Fitting a nanobody to the charged helices of ribosomal protein uL29

A helical surface crowded with charges poses an awkward chemical problem. Its glutamates, lysines and arginines are already well served by water, so a binder must replace the hydrogen bonds it displaces while covering the few greasy side chains among them. The target here, bacterial large ribosomal subunit protein uL29, presents such a surface to a nanobody. Every structure and outcome below is a model's prediction, and none is a laboratory measurement.

The target sequence is: MKASEARNKTVDELREELLNLRREQFNLRMQQGTGQLAKPAQVKVARRAIARIKTVLNEMAKAGNKA

The starting nanobody is: EVQLVESGGGLVQAGDSLRLSCTASGRTSSIFYVAWFRQAPGKEREFVSVIIPKVGVSDYADSVRGRFSISADSAKNTVYLQMNSLKPEDTAVYYCAVLPAGSGSFILYSGQYDHWGQGTQVTVSS

In silico complex, binder last:
Amino acid sequence: MKASEARNKTVDELREELLNLRREQFNLRMQQGTGQLAKPAQVKVARRAIARIKTVLNEMAKAGNKA
Amino acid sequence: EVQLVESGGGLVQAGDSLRLSCTASGRTSSIFYVAWFRQAPGKEREFVSVIIPKVGVSDYADSVRGRFSISADSAKNTVYLQMNSLKPEDTAVYYCAVLPAGSGSFILYSGQYDHWGQGTQVTVSS
């Protein structure tokens, strides 16, 4: 597998994970608002993961655009 | 399919440091998350830290944040847990485990993981 193909697979996996985390964050906020949230640490994990993955995707997009 | 081997455990004194290793082999291409859990006697497995090895994104349980550092060497299929300022409360068997992409914040739950190493004992004496 070429390096460019491995990078594209990683980007696809990160985008997939970001979509899942955003959906999860919405569900966790609903649970928190109704007093049903059993594990508050999930809110923090989802928030931090979303921010970091967005940053990494942006960095990867910049690297791919700089030739 | 995937084999995980932990190493680096031992007996140390409070304040000391240890570095644990988790080396993956077999079908490693599906690995997206690598996490460390620990289990003290009579307790459930507790989340410690997680990394996305391909890009170095990481997170930690509050109890170890600032003392433990997770990193990856993808060329060696190895993840490291650097444990500094160890306390007797850190005494446990430490396990690594893996998950594919799409796992979300469920990475916090030991029941989510199907592939575990055999564990490495860390004992911190006062």

Residues are numbered sequentially along each chain, without an antibody numbering scheme. At the start, the binder's CDR1 loop lies against target Glu13, Leu14 and Glu17. CDR2 covers target Leu14, Ile53 and Val56 and pairs Asp59 with target Arg48 and Arg52, while CDR3 runs from target Glu13 and Glu17 across to Gln42 and Val45. Each step mutates the best design so far, called the parent sequence, and is judged against it.

Introduced into the binder's CDR3, leucine in place of Tyr109 gives a lower predicted affinity. The tyrosine rests against target Lys39 and Gln42 and hydrogen-bonds to the latter. Leucine has neither the flat ring nor the hydroxyl, which may be why the model cannot place this variant reliably. Tyr109 stays.

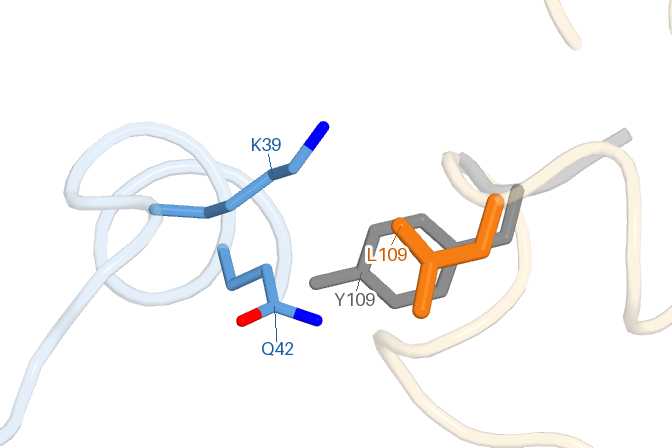
Leucine in place of binder Tyr109 near target Lys39 and Gln42, with the old side chain gray, the new one orange and target residues blue. Only one of the repeated predictions is pictured each time, with dashes for its possible hydrogen bonds; the text follows the consensus of the predictions, so the two can differ.

The model suggests that alanine in place of Lys54, in CDR2, leaves affinity higher than before. The lysine forms a salt bridge with target Glu13 but also sits close to the positive charge of target Lys9. Alanine merely grazes target Thr10, and binder Ser29 gains a backbone hydrogen bond to Lys9. Relief from repulsion apparently outweighs the lost bridge, and Ala54 enters the parent sequence.

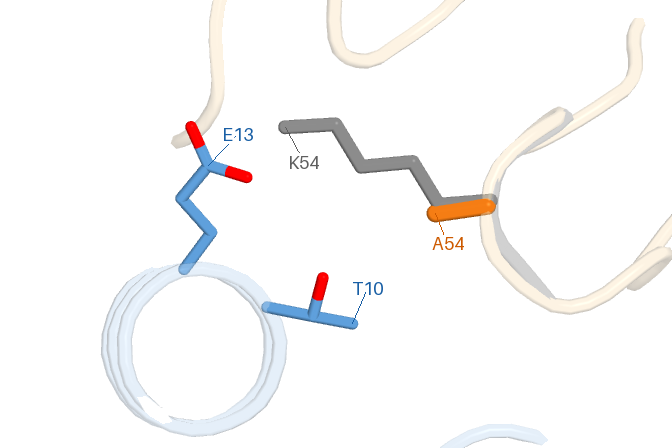
Alanine in place of binder Lys54, beside target Thr10 and Glu13.

Consider threonine in place of Ser58, also in CDR2. It makes no appreciable difference to predicted binding. Both residues hydrogen-bond to target Arg52 through the backbone, an interaction that an extra side-chain methyl group need not disturb. The parent sequence keeps serine.

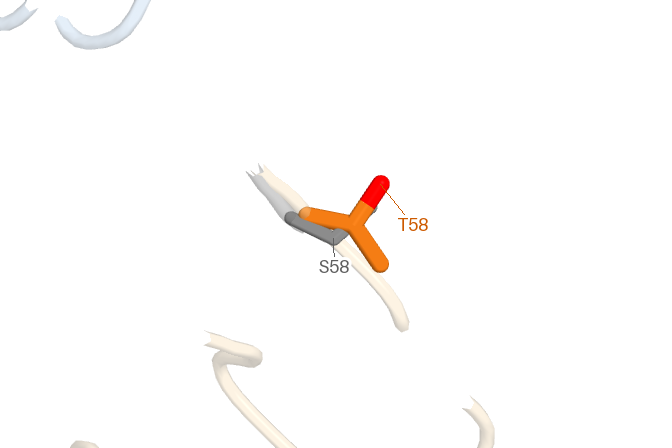
Threonine in place of binder Ser58, with no target residue near enough to draw.

Swapping in threonine in place of Leu108 is expected to make a weaker binder. This CDR3 leucine nestles against target Ala41, Gln42 and Val45, whereas the shorter, more polar threonine only brushes Val45. The hydrogen bonds from binder Gly102 to target Asn20 and binder Ser105 to target Gln42 also disappear. Leucine seems to anchor the loop on a hydrophobic patch, and it is retained.

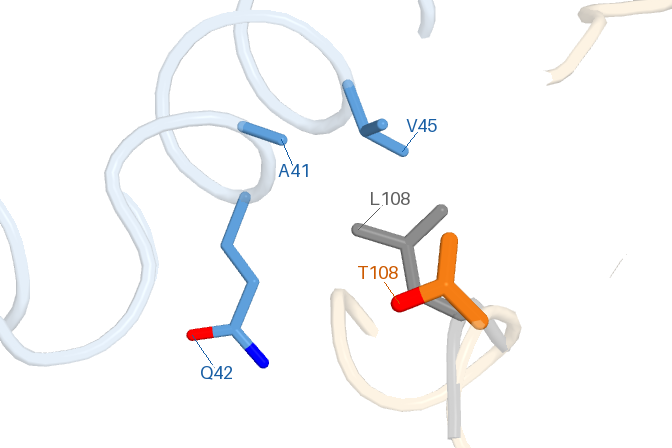
Threonine in place of binder Leu108, facing target Ala41, Gln42 and Val45.

The form with methionine in place of Phe32, tyrosine in place of Gly102 and asparagine in place of Phe106 is predicted to grip the target far less tightly. In the parent sequence, Phe32 covers target Glu13, Leu14 and Glu17, the Gly102 backbone bonds to Glu17 and Asn20, and Phe106 leans on Glu24. The variant has no dependable docked position, and this step cannot divide the blame. All three mutations are dropped.

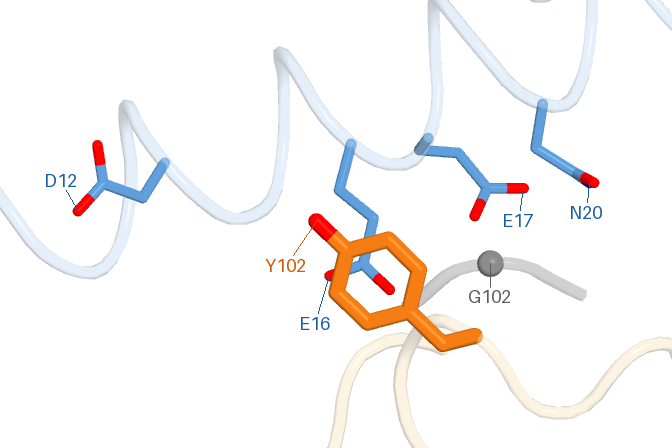
Tyrosine in place of binder Gly102, overlaid on the earlier design's pose, with target Asp12, Glu16, Glu17 and Asn20.

Introduced into CDR3, lysine in place of Ala101 sharply compromises computed affinity. Alanine fits against target Glu13, and with Glu16 and Glu17 nearby a positive charge looks attractive. Yet the model finds no convincing arrangement for the complex. The likely inference is that there is too little room for a long side chain, whatever its charge, so Ala101 remains.

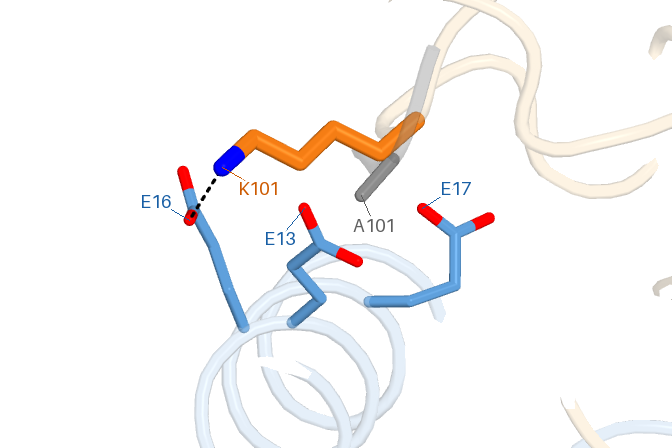
Lysine in place of binder Ala101, near target Glu13, Glu16 and Glu17.

The model suggests that serine in place of Phe106 raises affinity. The phenylalanine ring lies against target Glu24, whereas serine makes no persistent contact, and binder Ser105 loses its touch on target Val45. These losses do not explain the gain, although a greasy ring may be a poor neighbor for a carboxylate that prefers water. Ser106 is carried forward.

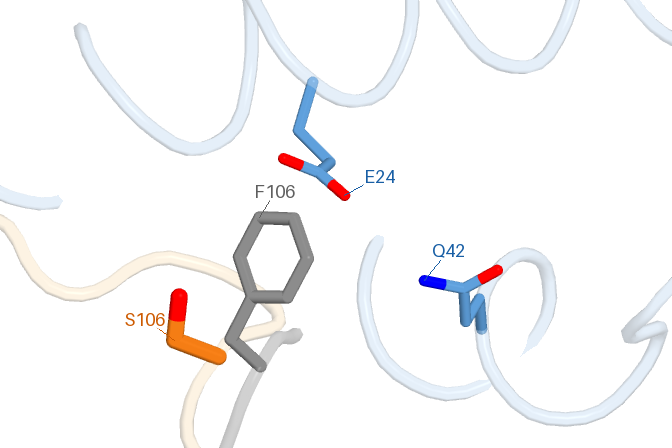
Serine in place of binder Phe106, with target Glu24 and Gln42.

Take leucine in place of Tyr109 again, now alongside Ala54 and Ser106. It greatly hurts predicted binding. Tyrosine both lies against target Gln42 and hydrogen-bonds to it, while leucine scarcely reaches it. Binder Ser105 regains contact with target Val45, evidently too little to compensate. The polar amide seems better matched by tyrosine, which is kept.

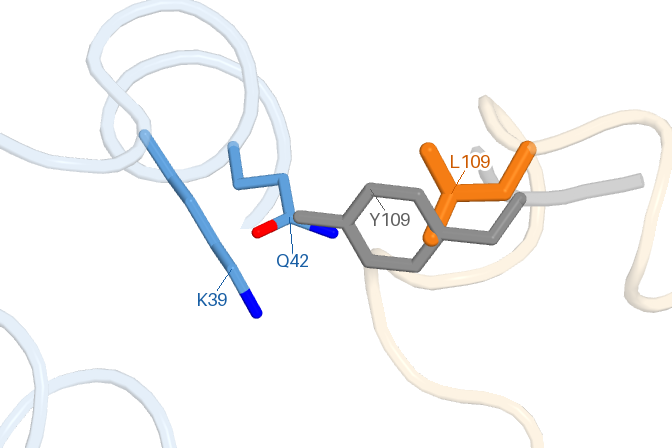
Leucine in place of binder Tyr109, next to target Lys39 and Gln42.

Swapping in valine in place of Ile52 should, by the model's account, leave a much weaker binder. This CDR2 isoleucine meets target Ile53, but valine, one carbon shorter, holds no lasting contact. Hydrophobic packing depends on close approach, so even a conservative mutation may open a costly gap. Ile52 stays.

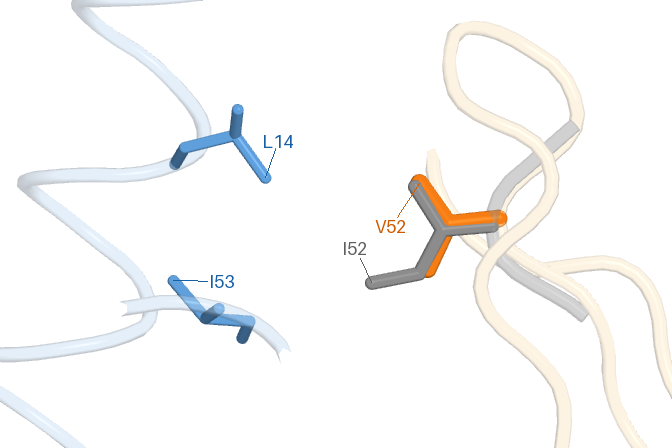
Valine in place of binder Ile52, opposite target Leu14 and Ile53.

The form with serine in place of Gly104 has a far looser modelled grip. The glycine backbone hydrogen-bonds to target Glu17, and with serine the docking becomes uncertain. Glycine permits tight turns and close approaches that other residues resist, and this part of CDR3 may need that freedom. The mutation is set aside.

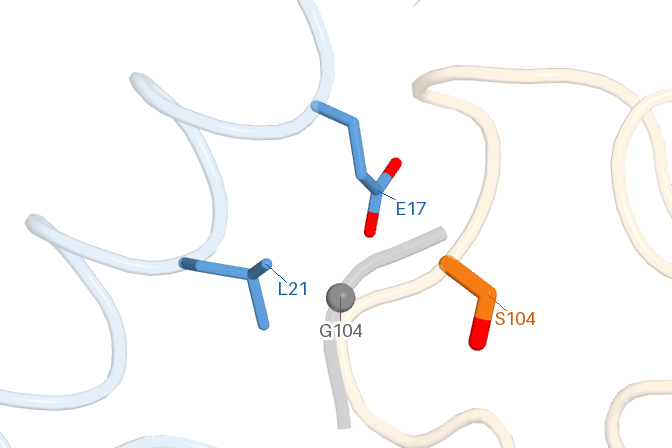
Serine in place of binder Gly104, superimposed on the earlier design's pose, with target Glu17 and Leu21.

Introduced together, threonine in place of Ser58, threonine in place of Ser103 and leucine in place of Tyr109 reduce predicted affinity. The threonines preserve the backbone bonds to target Arg52 and Glu17, respectively. Leucine again gives up the hydrogen bond to target Gln42, while binder Ser105 picks up target Val45. Its earlier showings make leucine the likeliest cause, and the parent sequence is unchanged.

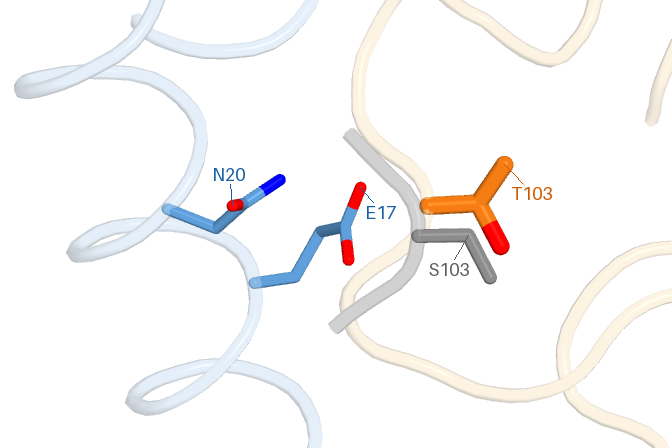
Threonine in place of binder Ser103, beside target Glu17 and Asn20.

The model suggests that alanine in place of Gln112 leaves affinity far lower than before. This CDR3 glutamine has no consistent contact with the target, yet the variant cannot be docked with confidence. The contacts offer no explanation, though an effect on loop shape in this parent sequence is possible. The mutation is not adopted.

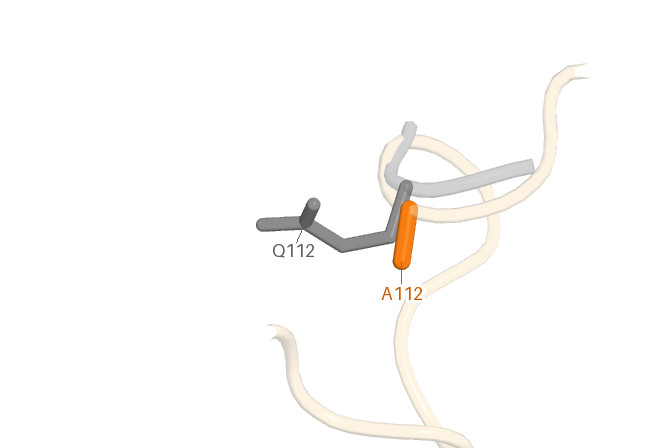
Alanine in place of binder Gln112, laid over the earlier design's pose, with no target residue close enough to show.

Now combine threonine in place of Ser58, threonine in place of Ser103 and alanine in place of Gln112. Predicted binding suffers severely. The serines' backbone bonds to target Arg52 and Glu17 can no longer be traced, because the whole placement is doubtful. Ala112 alone does similar damage, so the threonines need not be responsible. None is kept.

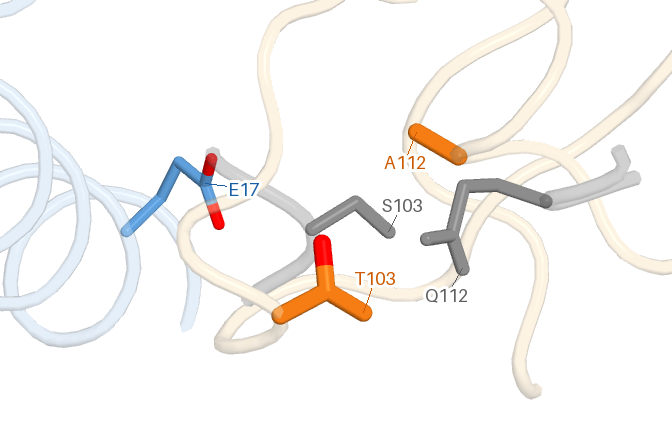
Threonine in place of binder Ser103 and alanine in place of binder Gln112, with target Glu17.

Swapping in methionine in place of Phe32, this time alone, is predicted to give a much weaker binder. The CDR1 ring spans target Leu14 and the flanking Glu13 and Glu17, and without it the model settles on no reliable complex. Methionine is hydrophobic but narrow and flexible, so a broad, rigid face appears to matter. This could also account for the earlier triple mutant containing Met32. Phe32 is retained.

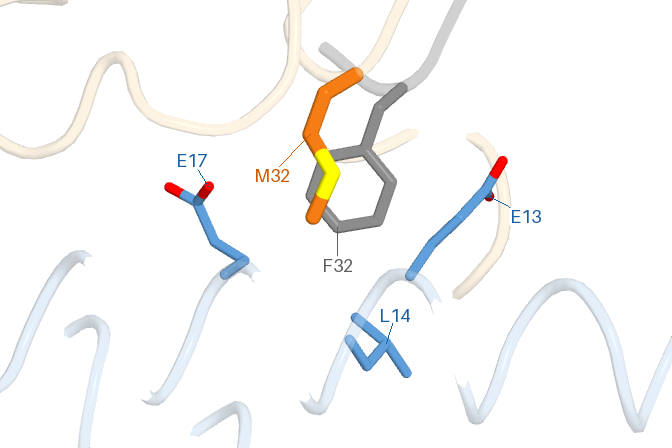
Methionine in place of binder Phe32, against target Glu13, Leu14 and Glu17.

The form with threonine in place of Ser58, leucine in place of Tyr109 and alanine in place of Gln112 is computed to hold the target far less tightly. Its position is too uncertain to show whether the backbone bond to target Arg52 or any contact with Gln42 survives. Leu109 and Ala112 are each harmful alone in this parent sequence, and the combination is discarded too.

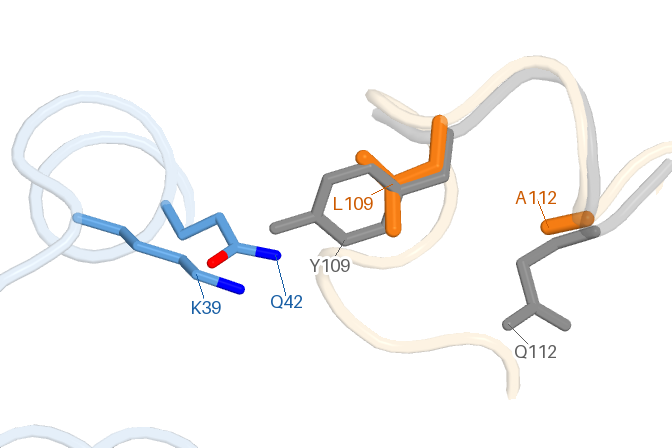
Leucine in place of binder Tyr109 and alanine in place of binder Gln112, with target Lys39 and Gln42.

Introduced together, threonine in place of Ser58, arginine in place of Leu99 and alanine in place of Gln112 improve predicted affinity. Thr58 keeps the backbone bond to target Arg52, and Ala112 makes no lasting contact. Arg99 lightly touches target Glu17 and Asn20, where leucine had no regular partner. The bonding of CDR3 also shifts. Binder Gly104 trades target Glu17 for Asn20, binder Gly102 releases Asn20, binder Ser103 loses its bond to Glu17, and binder Ser106 gains a hydrogen bond to target Glu24.

A positive charge near Glu17 is a plausible benefit, but Arg99 is never tested alone and cannot take sole credit. The cost of Ala112 evidently depends on the surrounding sequence. All three mutations enter the parent sequence.

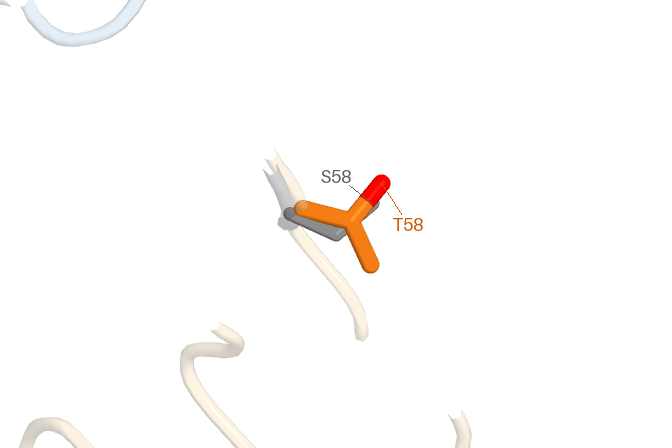
Threonine in place of binder Ser58, with no target residue within drawing range.

The model suggests that threonine in place of Ser103 leaves affinity about where it was. In this parent sequence the serine only skims target Glu17 and Asn20, and threonine does the same. The added methyl group seems to find nothing to gain or disturb, and serine stays.

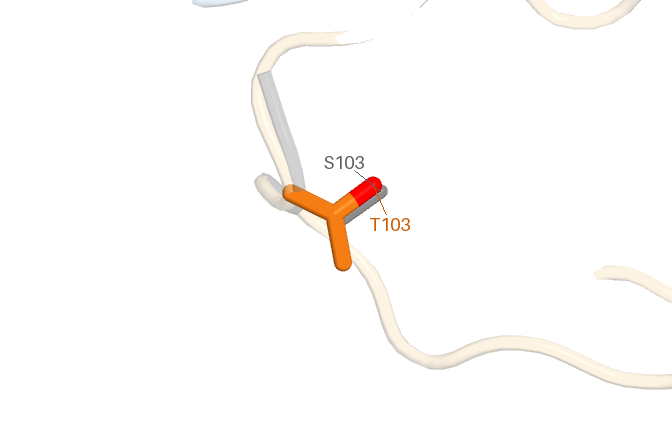
Threonine in place of binder Ser103, with no target residue close enough to appear.

The best design overall therefore carries Ala54, Thr58, Arg99, Ser106 and Ala112. It is predicted to bind far better than the starting nanobody, with a confidently modelled interface.

Its sequence is: EVQLVESGGGLVQAGDSLRLSCTASGRTSSIFYVAWFRQAPGKEREFVSVIIPAVGVTDYADSVRGRFSISADSAKNTVYLQMNSLKPEDTAVYYCAVRPAGSGSSILYSGAYDHWGQGTQVTVSS

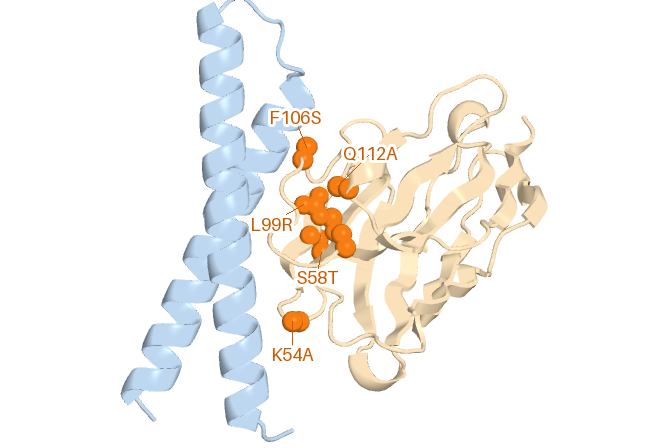
The final complex, with the target pale blue, the binder pale orange and side chains that differ from the start as orange spheres.

For this target, the predictions favor well-fitted hydrophobic anchors: an aromatic ring at binder position 32 over target Leu14, isoleucine at 52 against target Ile53, and leucine at 108 on target Ala41 and Val45. They also favor tyrosine over leucine at 109, although its contact with target Gln42 is not evident in the final model. Binder Val55 and Ile107 add packing, Tyr33 bonds to target Glu17, and Asp59 and Asp62 pair with the target's Arg48, Arg52 and Lys44, but these positions are untested.

Near the target's acidic stretch, the predictions favor small residues in CDR3, with alanine at 101, glycine at 104 and serine at 106, and with backbone groups supplying much of the hydrogen bonding. Serine and threonine serve about equally at 58 and 103. Arginine at 99 is supported only together with Thr58 and Ala112. The changes to avoid are shortening or slimming the anchors, crowding the CDR3 turn, removing Gln112 on its own, and placing lysine at 54 or 101 simply because a target glutamate lies nearby.